Minibinder design against 2-oxoglutarate ferredoxin oxidoreductase subunit delta

The target is a bacterial 2-oxoglutarate ferredoxin oxidoreductase subunit delta, or possibly one domain of it.

Target sequence: MPKAVVLEKYCKSCRLCVDICPQKIMDISTRSNEKGYFVAACIDQEKCTGCTLCATVCPDVAIEVYK

Starting minibinder sequence: SNERLYREMNREMREFHKKYYSDEFHRLYVREMRRVIRNILRDARKNGLSMKEFARFAMMMIMRFIRSFMRRFKKKVDARQ

Modelled complex:
Amino acid sequence: MPKAVVLEKYCKSCRLCVDICPQKIMDISTRSNEKGYFVAACIDQEKCTGCTLCATVCPDVAIEVYK
Amino acid sequence: SNERLYREMNREMREFHKKYYSDEFHRLYVREMRRVIRNILRDARKNGLSMKEFARFAMMMIMRFIRSFMRRFKKKVDARQ
């Protein structure tokens, strides 16, 4: 089952992963990291196809996709 | 297929962060990628481009963008000497 995981400490809330996700299952969560950024998260792992687009566009390399 | 390219991109991005990552690079990257995403979505409406094809194209563009940035910074360092 595909899974997208955001590494909290690297995320800077740029929203590129939200914009690019074709399943529209990425969103900014209410959790913040130590630097004060609200961290992106996958809100419906069941719909993830493992396309890796979110990990590809992240400028901080904060997202890992497991297939 | 594209797993090797993806791993290469991640390695290059982390090496770039060690040397050159700045708030300016972050802002430029976000701006350029937003334009790329907008253009791809517009073209997908017109031409039926799938998001899988977009993923391949985006990865290749990101790799080229990073390499261009690294080449540019290398020129600036060399020019100071």

Nothing here is measured in a lab: every structure and every effect on binding is a computed prediction.

Trial 1 is V30L, and for this variant the predicted affinity declines. V30, in the binder's second helix, rests against target L16. With leucine there, the binder can no longer be placed on the target with confidence. Both side chains are hydrophobic, so the cause may be shape: leucine reaches farther than valine and could crowd the contact. The starting design remains the running best.

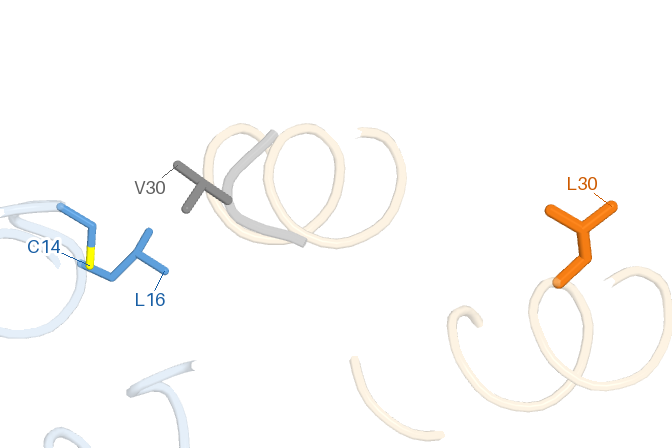
V30L overlaid on the earlier design's pose near target C14 and L16, with the old side chain in gray, the new one in orange and target residues in blue. Only one of the repeated predictions is pictured each time, with dashes for its possible hydrogen bonds; only those that persist from model to model count as bonds in the text.

Trial 2 is R14E, with which affinity for the target will probably decrease. Binder R14, in the first helix, lies against target V61, and the variant has no reliable bound pose. Glutamate is shorter and reverses the charge, so it may cover the valine less well while bringing an acid toward neighboring target D60. R14 stays.

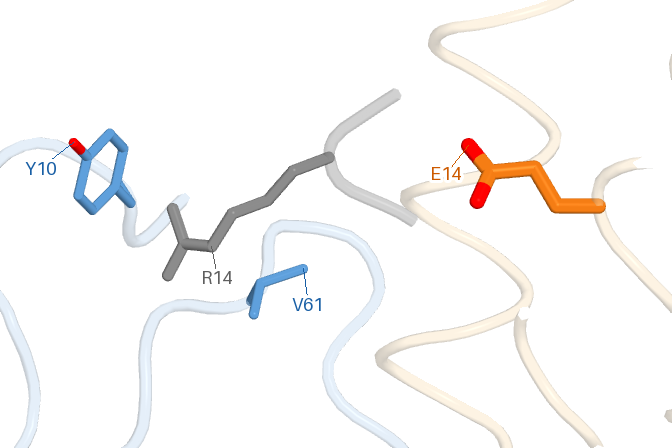
R14E overlaid on the earlier pose, with target Y10 and V61.

Trial 3 puts M9L on the binder, and computed affinity falls relative to the running best. M9 is in the first helix and has no consistent contact with the target, yet the leucine variant's placement becomes uncertain. The contacts do not explain this loss, and methionine is kept.

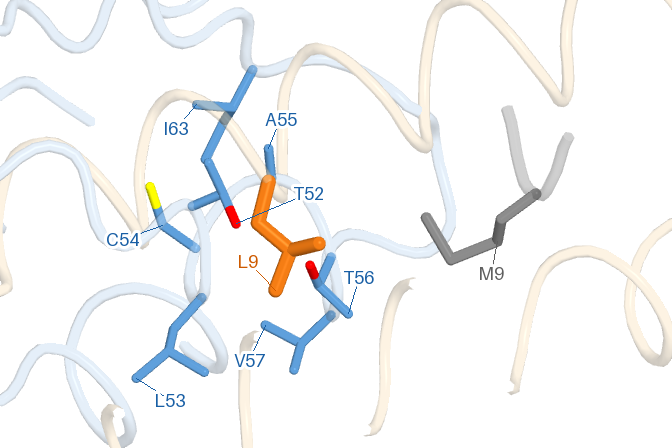
M9L overlaid on the earlier pose, with target residues including T52, A55, T56 and V57.

In trial 4, N10D is predicted to weaken binding. Binder N10 sits in the first helix against target V61, and the aspartate variant yields no dependable complex. The two side chains are nearly the same size, which points to chemistry: aspartate gives up the amide's hydrogen bond donor and sets a charge beside a hydrophobic residue. The mutation is dropped.

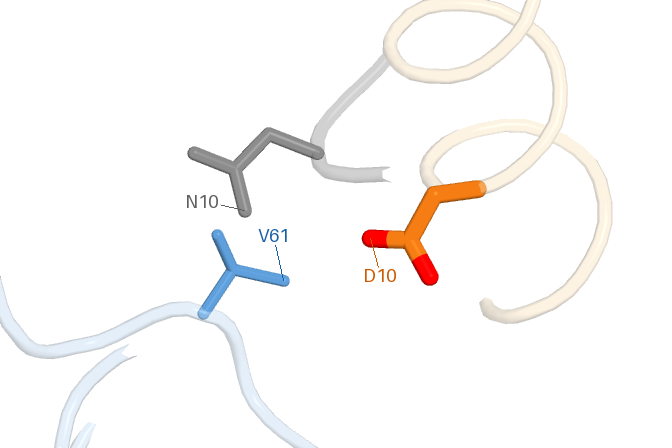
N10D overlaid on the earlier pose, with target V61.

Trial 5 introduces V30E, and the target is expected to find this binder a looser partner. Valine's nonpolar contact with target L16 gives way to a pose too uncertain to interpret. A carboxylate is a poor match for leucine, but charge cannot account for V30L as well. Both replacements are longer than valine and lack its branch next to the backbone, so the position probably favors a compact side chain. V30 stays.

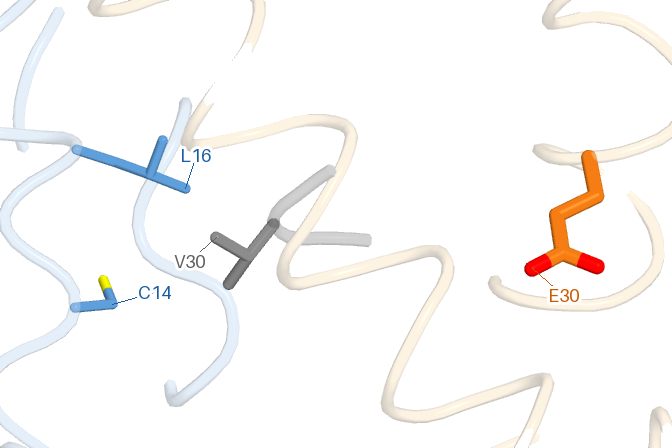
V30E overlaid on the earlier pose, with target C14 and L16.

Trial 6 is H26E, with which the binder is predicted to underperform the running best. H26, in the second helix, lies against target K12 and P59. Glutamate might in principle pair with that lysine, but no convincing pose emerges. Losing the ring against the proline, and adding an acid near target D60, may outweigh any such attraction. Histidine is retained.

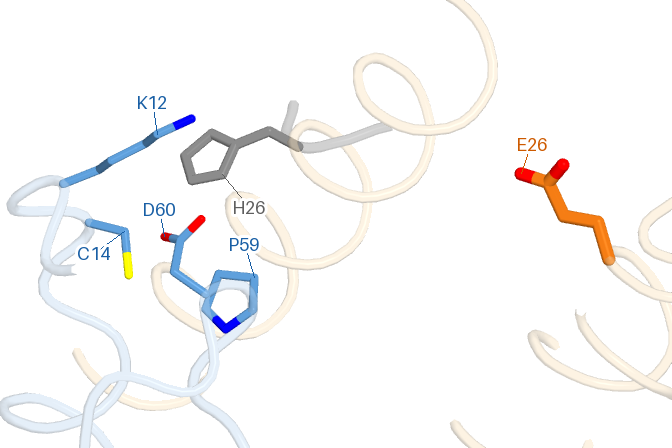
H26E overlaid on the earlier pose, with target K12, C14, P59 and D60.

Trial 7 is R34V, and the modelled affinity declines. Binder R34, in the second helix, only grazes target C14, L16 and D19, yet the valine variant cannot be positioned reliably. Valine may cost a helpful positive charge near D19, and it is also less favorable in a helix, though such faint contacts leave the cause open. The starting design is still the running best.

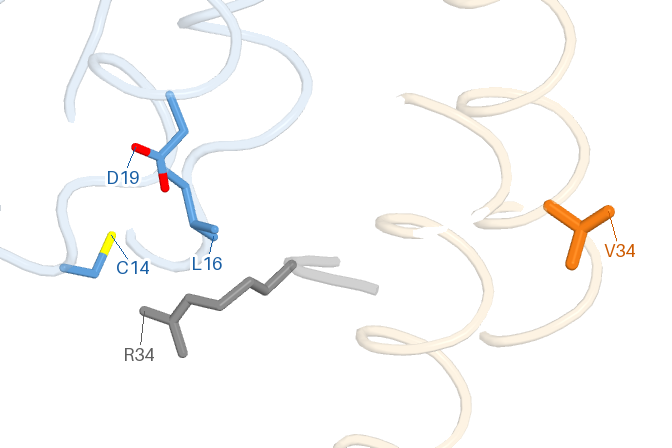
R34V overlaid on the earlier pose, with target C14, L16 and D19.

Trial 8 is E3H, with which predicted affinity for the target increases greatly. E3, near the beginning of the binder's first helix, merely brushes target K67, whereas H3 settles against target T52. Hydrophobic contacts also form far from the mutation: binder I37 meets target L16, and in the third helix binder F54 meets target P22 and binder A58 meets target L53.

A largely neutral ring plausibly suits the threonine's surface better than a carboxylate, and the distant gains suggest that the whole binder seats more fully as a result. E3H is carried forward as the new running best.

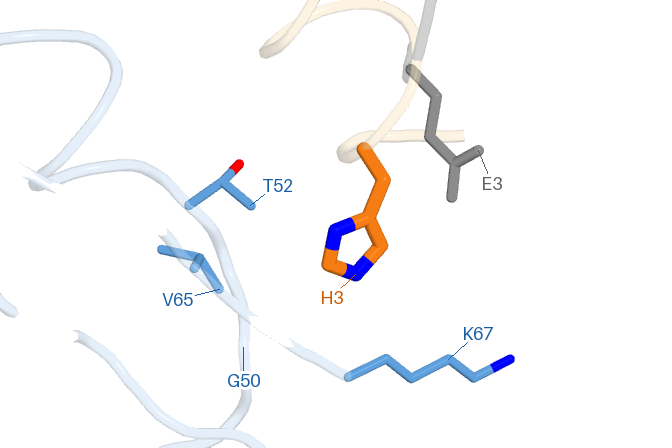
E3H with target G50, T52, V65 and K67.

Trial 9 adds N2P to the binder, and computed affinity drops far below that of the running best. N2 makes only glancing contact with target C51 and T52, and with proline the bound pose becomes unreliable. Those light contacts hardly explain so large a loss. Proline restricts the backbone and lacks an amide hydrogen, so it may disturb the helix end next to H3. N2 stays.

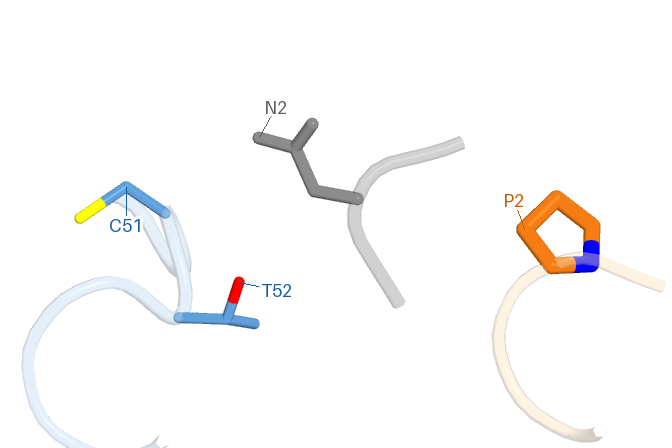
N2P overlaid on the earlier pose, with target C51 and T52.

In trial 10, H26F is predicted to weaken binding sharply. In the running best, binder H26 hydrogen bonds to target D60 as well as lying against target K12 and P59. Phenylalanine keeps a flat ring but has no polar atom to offer the aspartate, and the variant finds no trustworthy placement. A ring alone seems insufficient, and the mutation is discarded.

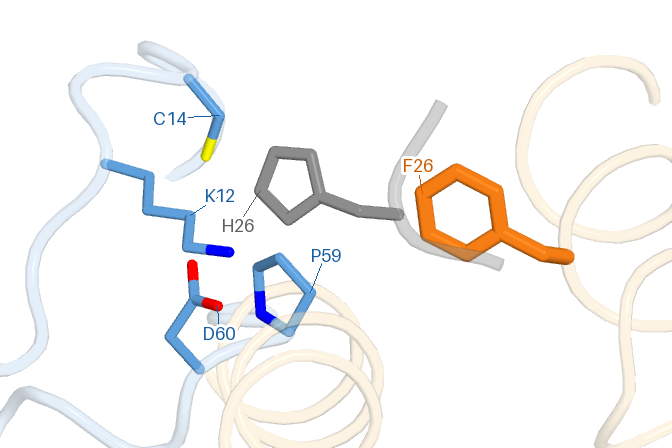
H26F overlaid on the earlier pose, with target K12, C14, P59 and D60.

Trial 11 introduces H26T, and the target is expected to find the binder a much looser partner. Again no clear pose replaces the one in which histidine touches target K12, P59 and D60. Threonine can donate a hydrogen bond but is probably too short to bridge these residues. Taken together, the glutamate, phenylalanine and threonine variants suggest that the site favors a ring and a hydrogen bond donor in the same side chain. H26 stays.

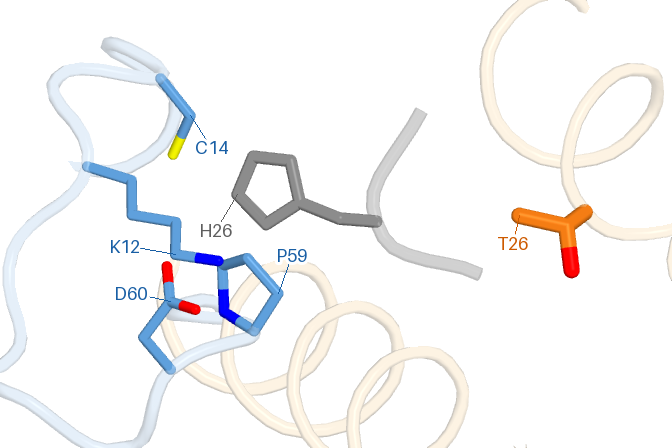
H26T overlaid on the earlier pose, with target K12, C14, P59 and D60.

Trial 12 is F57D, with which the binder is predicted to outbind the running best. Binder position 57 is in the third helix, and neither phenylalanine nor aspartate holds a contact with the target there. The gains are in the first helix: the backbone of binder N2 hydrogen bonds to target T52, binder Y6 reaches target V65, and binder M9 reaches target T56. Binder M59 meanwhile leaves target T52.

The effect appears indirect. Exchanging a bulky hydrophobic group for a small charged one may alter how the helices sit together, but the contacts do not establish a mechanism. The running best is now E3H+F57D.

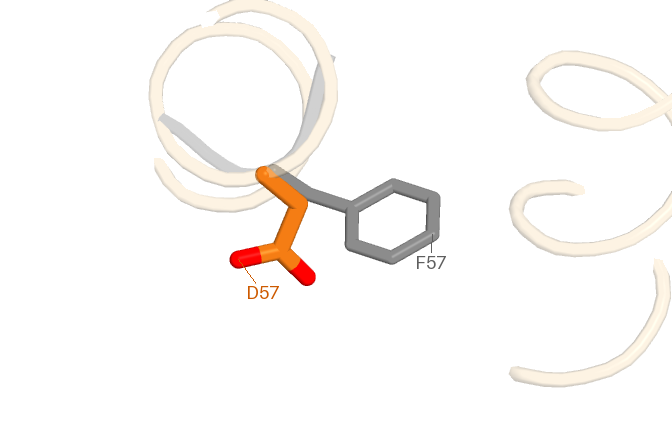
F57D, with no target residue close enough to be drawn.

Trial 13 is L41F, and the predicted affinity holds steady. L41, in the binder's second helix, just skims target D19, while the larger phenylalanine leans on target I20 and P22. An aromatic ring is a reasonable partner for those nonpolar residues, but the added contact brings no clear benefit. The running best keeps leucine.

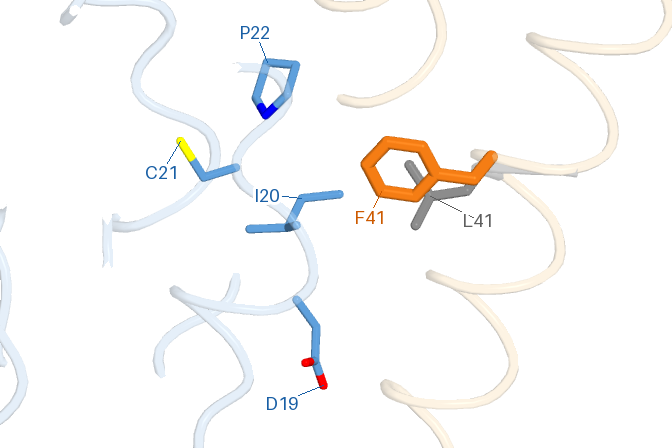
L41F with target D19, I20, C21 and P22.

Trial 14 is R34K, with which affinity will probably stay about where it is. In the running best, binder R34 forms a salt bridge with target D19 and a hydrogen bond to the backbone of target C14. Lysine has only slight contact with C14, L16 and D19, so those specific bonds appear dispensable. Alongside R34V, which was tested on the starting design, this suggests that a long, positive side chain matters more than exact geometry. Arginine is retained.

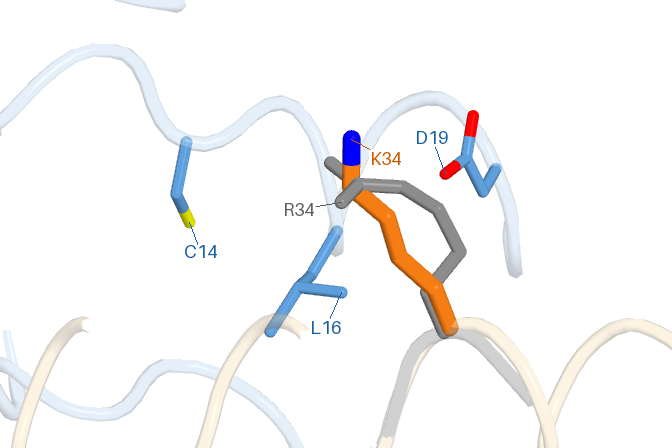
R34K with target C14, L16 and D19.

Trial 15 puts M13E on the binder, and computed affinity decreases relative to the running best. M13, in the first helix, covers target V61, whereas glutamate makes no lasting contact. Binder M9 picks up a contact with V61, but binder N2 loses its hydrogen bonds to target C51 and T52, and binder H3 comes away from T52. A charge at this hydrophobic spot seems to shift the helix and loosen its N-terminal end. M13 stays.

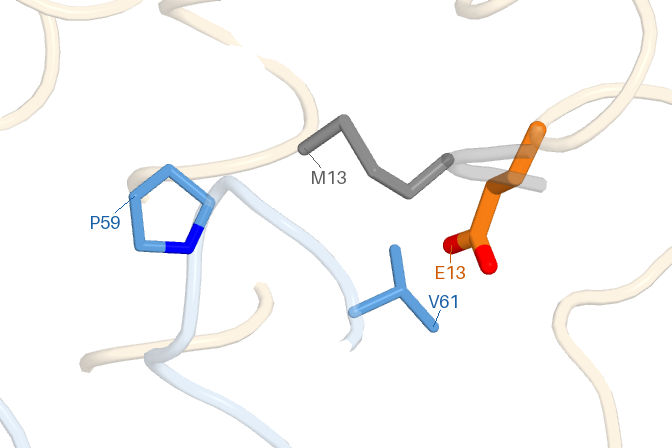
M13E with target P59 and V61.

In trial 16, M51L is predicted to leave binding essentially unchanged. Methionine and leucine both rest on target P22 from the binder's third helix, so either nonpolar side chain seems adequate. Binder H3 gains a hydrogen bond to the backbone of target V65, without evident advantage. The mutation is not carried forward.

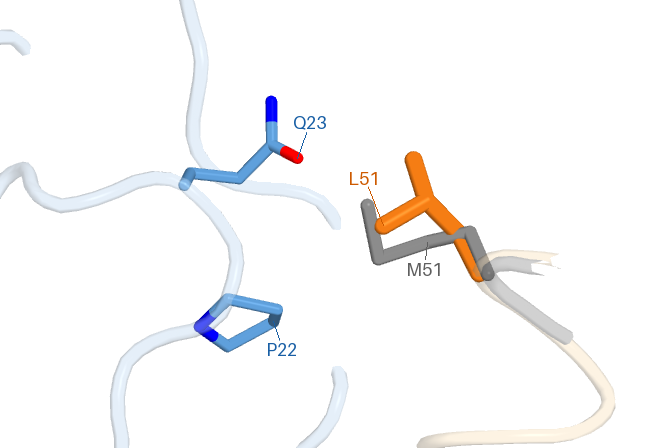
M51L with target P22 and Q23.

Trial 17 introduces M33L, and the target is expected to find the binder about as good a partner as before. Leucine preserves the contacts that M33 makes from the second helix with target L16 and V57. Binder R34 gains contact with target L16, while binder I62 loses target T56. This hydrophobic patch apparently accepts either shape at similar size. The running best is unchanged.

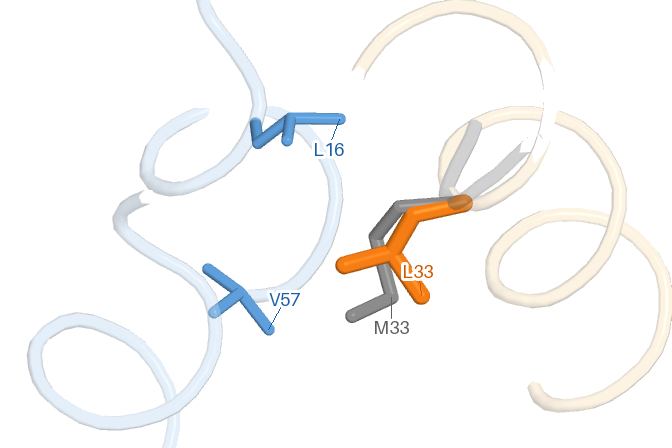
M33L with target L16 and V57.

Trial 18 is I62L, with which the binder is predicted to track the running best closely. I62, in the third helix, touches target I20, T56 and V57, and leucine keeps T56 and V57. Binder H3 gains a hydrogen bond to the backbone of target V65, and binder F25 meets target P59. Binder M9 loses target T56, and binder Y21 loses its hydrogen bond to target K12. These changes may roughly cancel, and isoleucine stays.

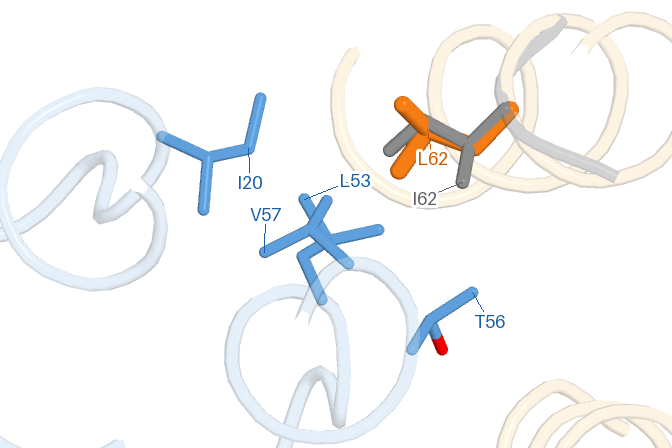
I62L with target I20, L53, T56 and V57.

Trial 19 is M63N, and the modelled affinity stays about level. M63, in the third helix, is only marginally in touch with target T56, and asparagine has no persistent contact, consistent with a peripheral position that tolerates a polar group. Binder N2 loses its backbone hydrogen bond to target T52, binder M9 leaves target T56, and binder N10 loses a hydrogen bond to the backbone of target A55. The contacts do not show why these losses cost so little. The mutation is not adopted.

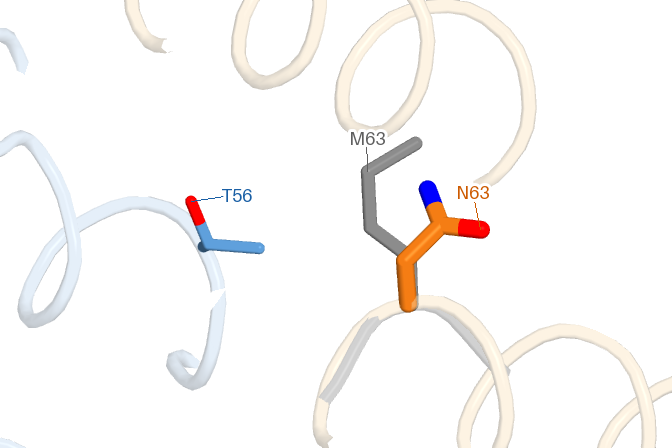
M63N with target T56.

The best design overall is E3H+F57D. It has a confidently modelled interface and is predicted to bind far better than the starting design.

Final sequence: SNHRLYREMNREMREFHKKYYSDEFHRLYVREMRRVIRNILRDARKNGLSMKEFARDAMMMIMRFIRSFMRRFKKKVDARQ

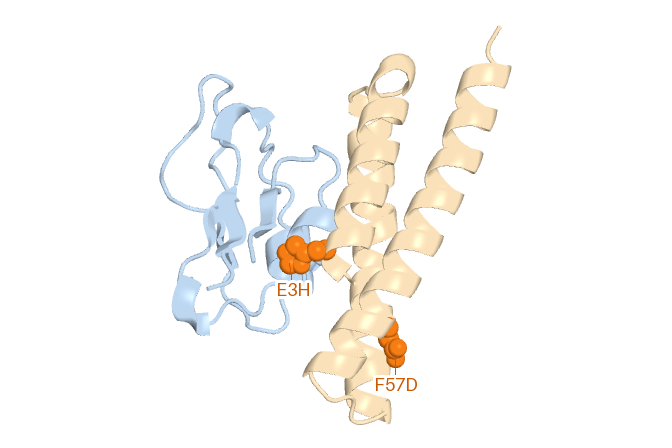
The whole final complex, with the target in pale blue, the binder in pale orange and the side chains that differ from the start as orange spheres.

For this target, the predictions favor nonpolar cover for its hydrophobic residues, with polar partners around them. In the binder's first helix, they favor histidine at position 3 against target T52, and N10, M13 and R14 around target V61, along with M9. In the second helix, they favor histidine at 26 to span target K12, P59 and D60, a compact valine at 30 against target L16, methionine or leucine at 33 against target L16 and V57, and arginine or lysine at 34 near target D19.

In the third helix, methionine or leucine at 51 suits target P22, and isoleucine or leucine at 62 suits target T56 and V57. Aspartate is favored over phenylalanine at 57, away from the target. Binder Y6, H17, Y21, Y29, I37, F54, A58, M59 and I66 also carry the modelled interface, but their preferences are untested.

The predictions argue against acidic residues at binder positions 10, 13, 14, 26 and 30, proline at 2, leucine at 9 or 30, valine at 34, and phenylalanine or threonine at 26. Extra contact alone, as with L41F, does not ensure a gain in predicted affinity.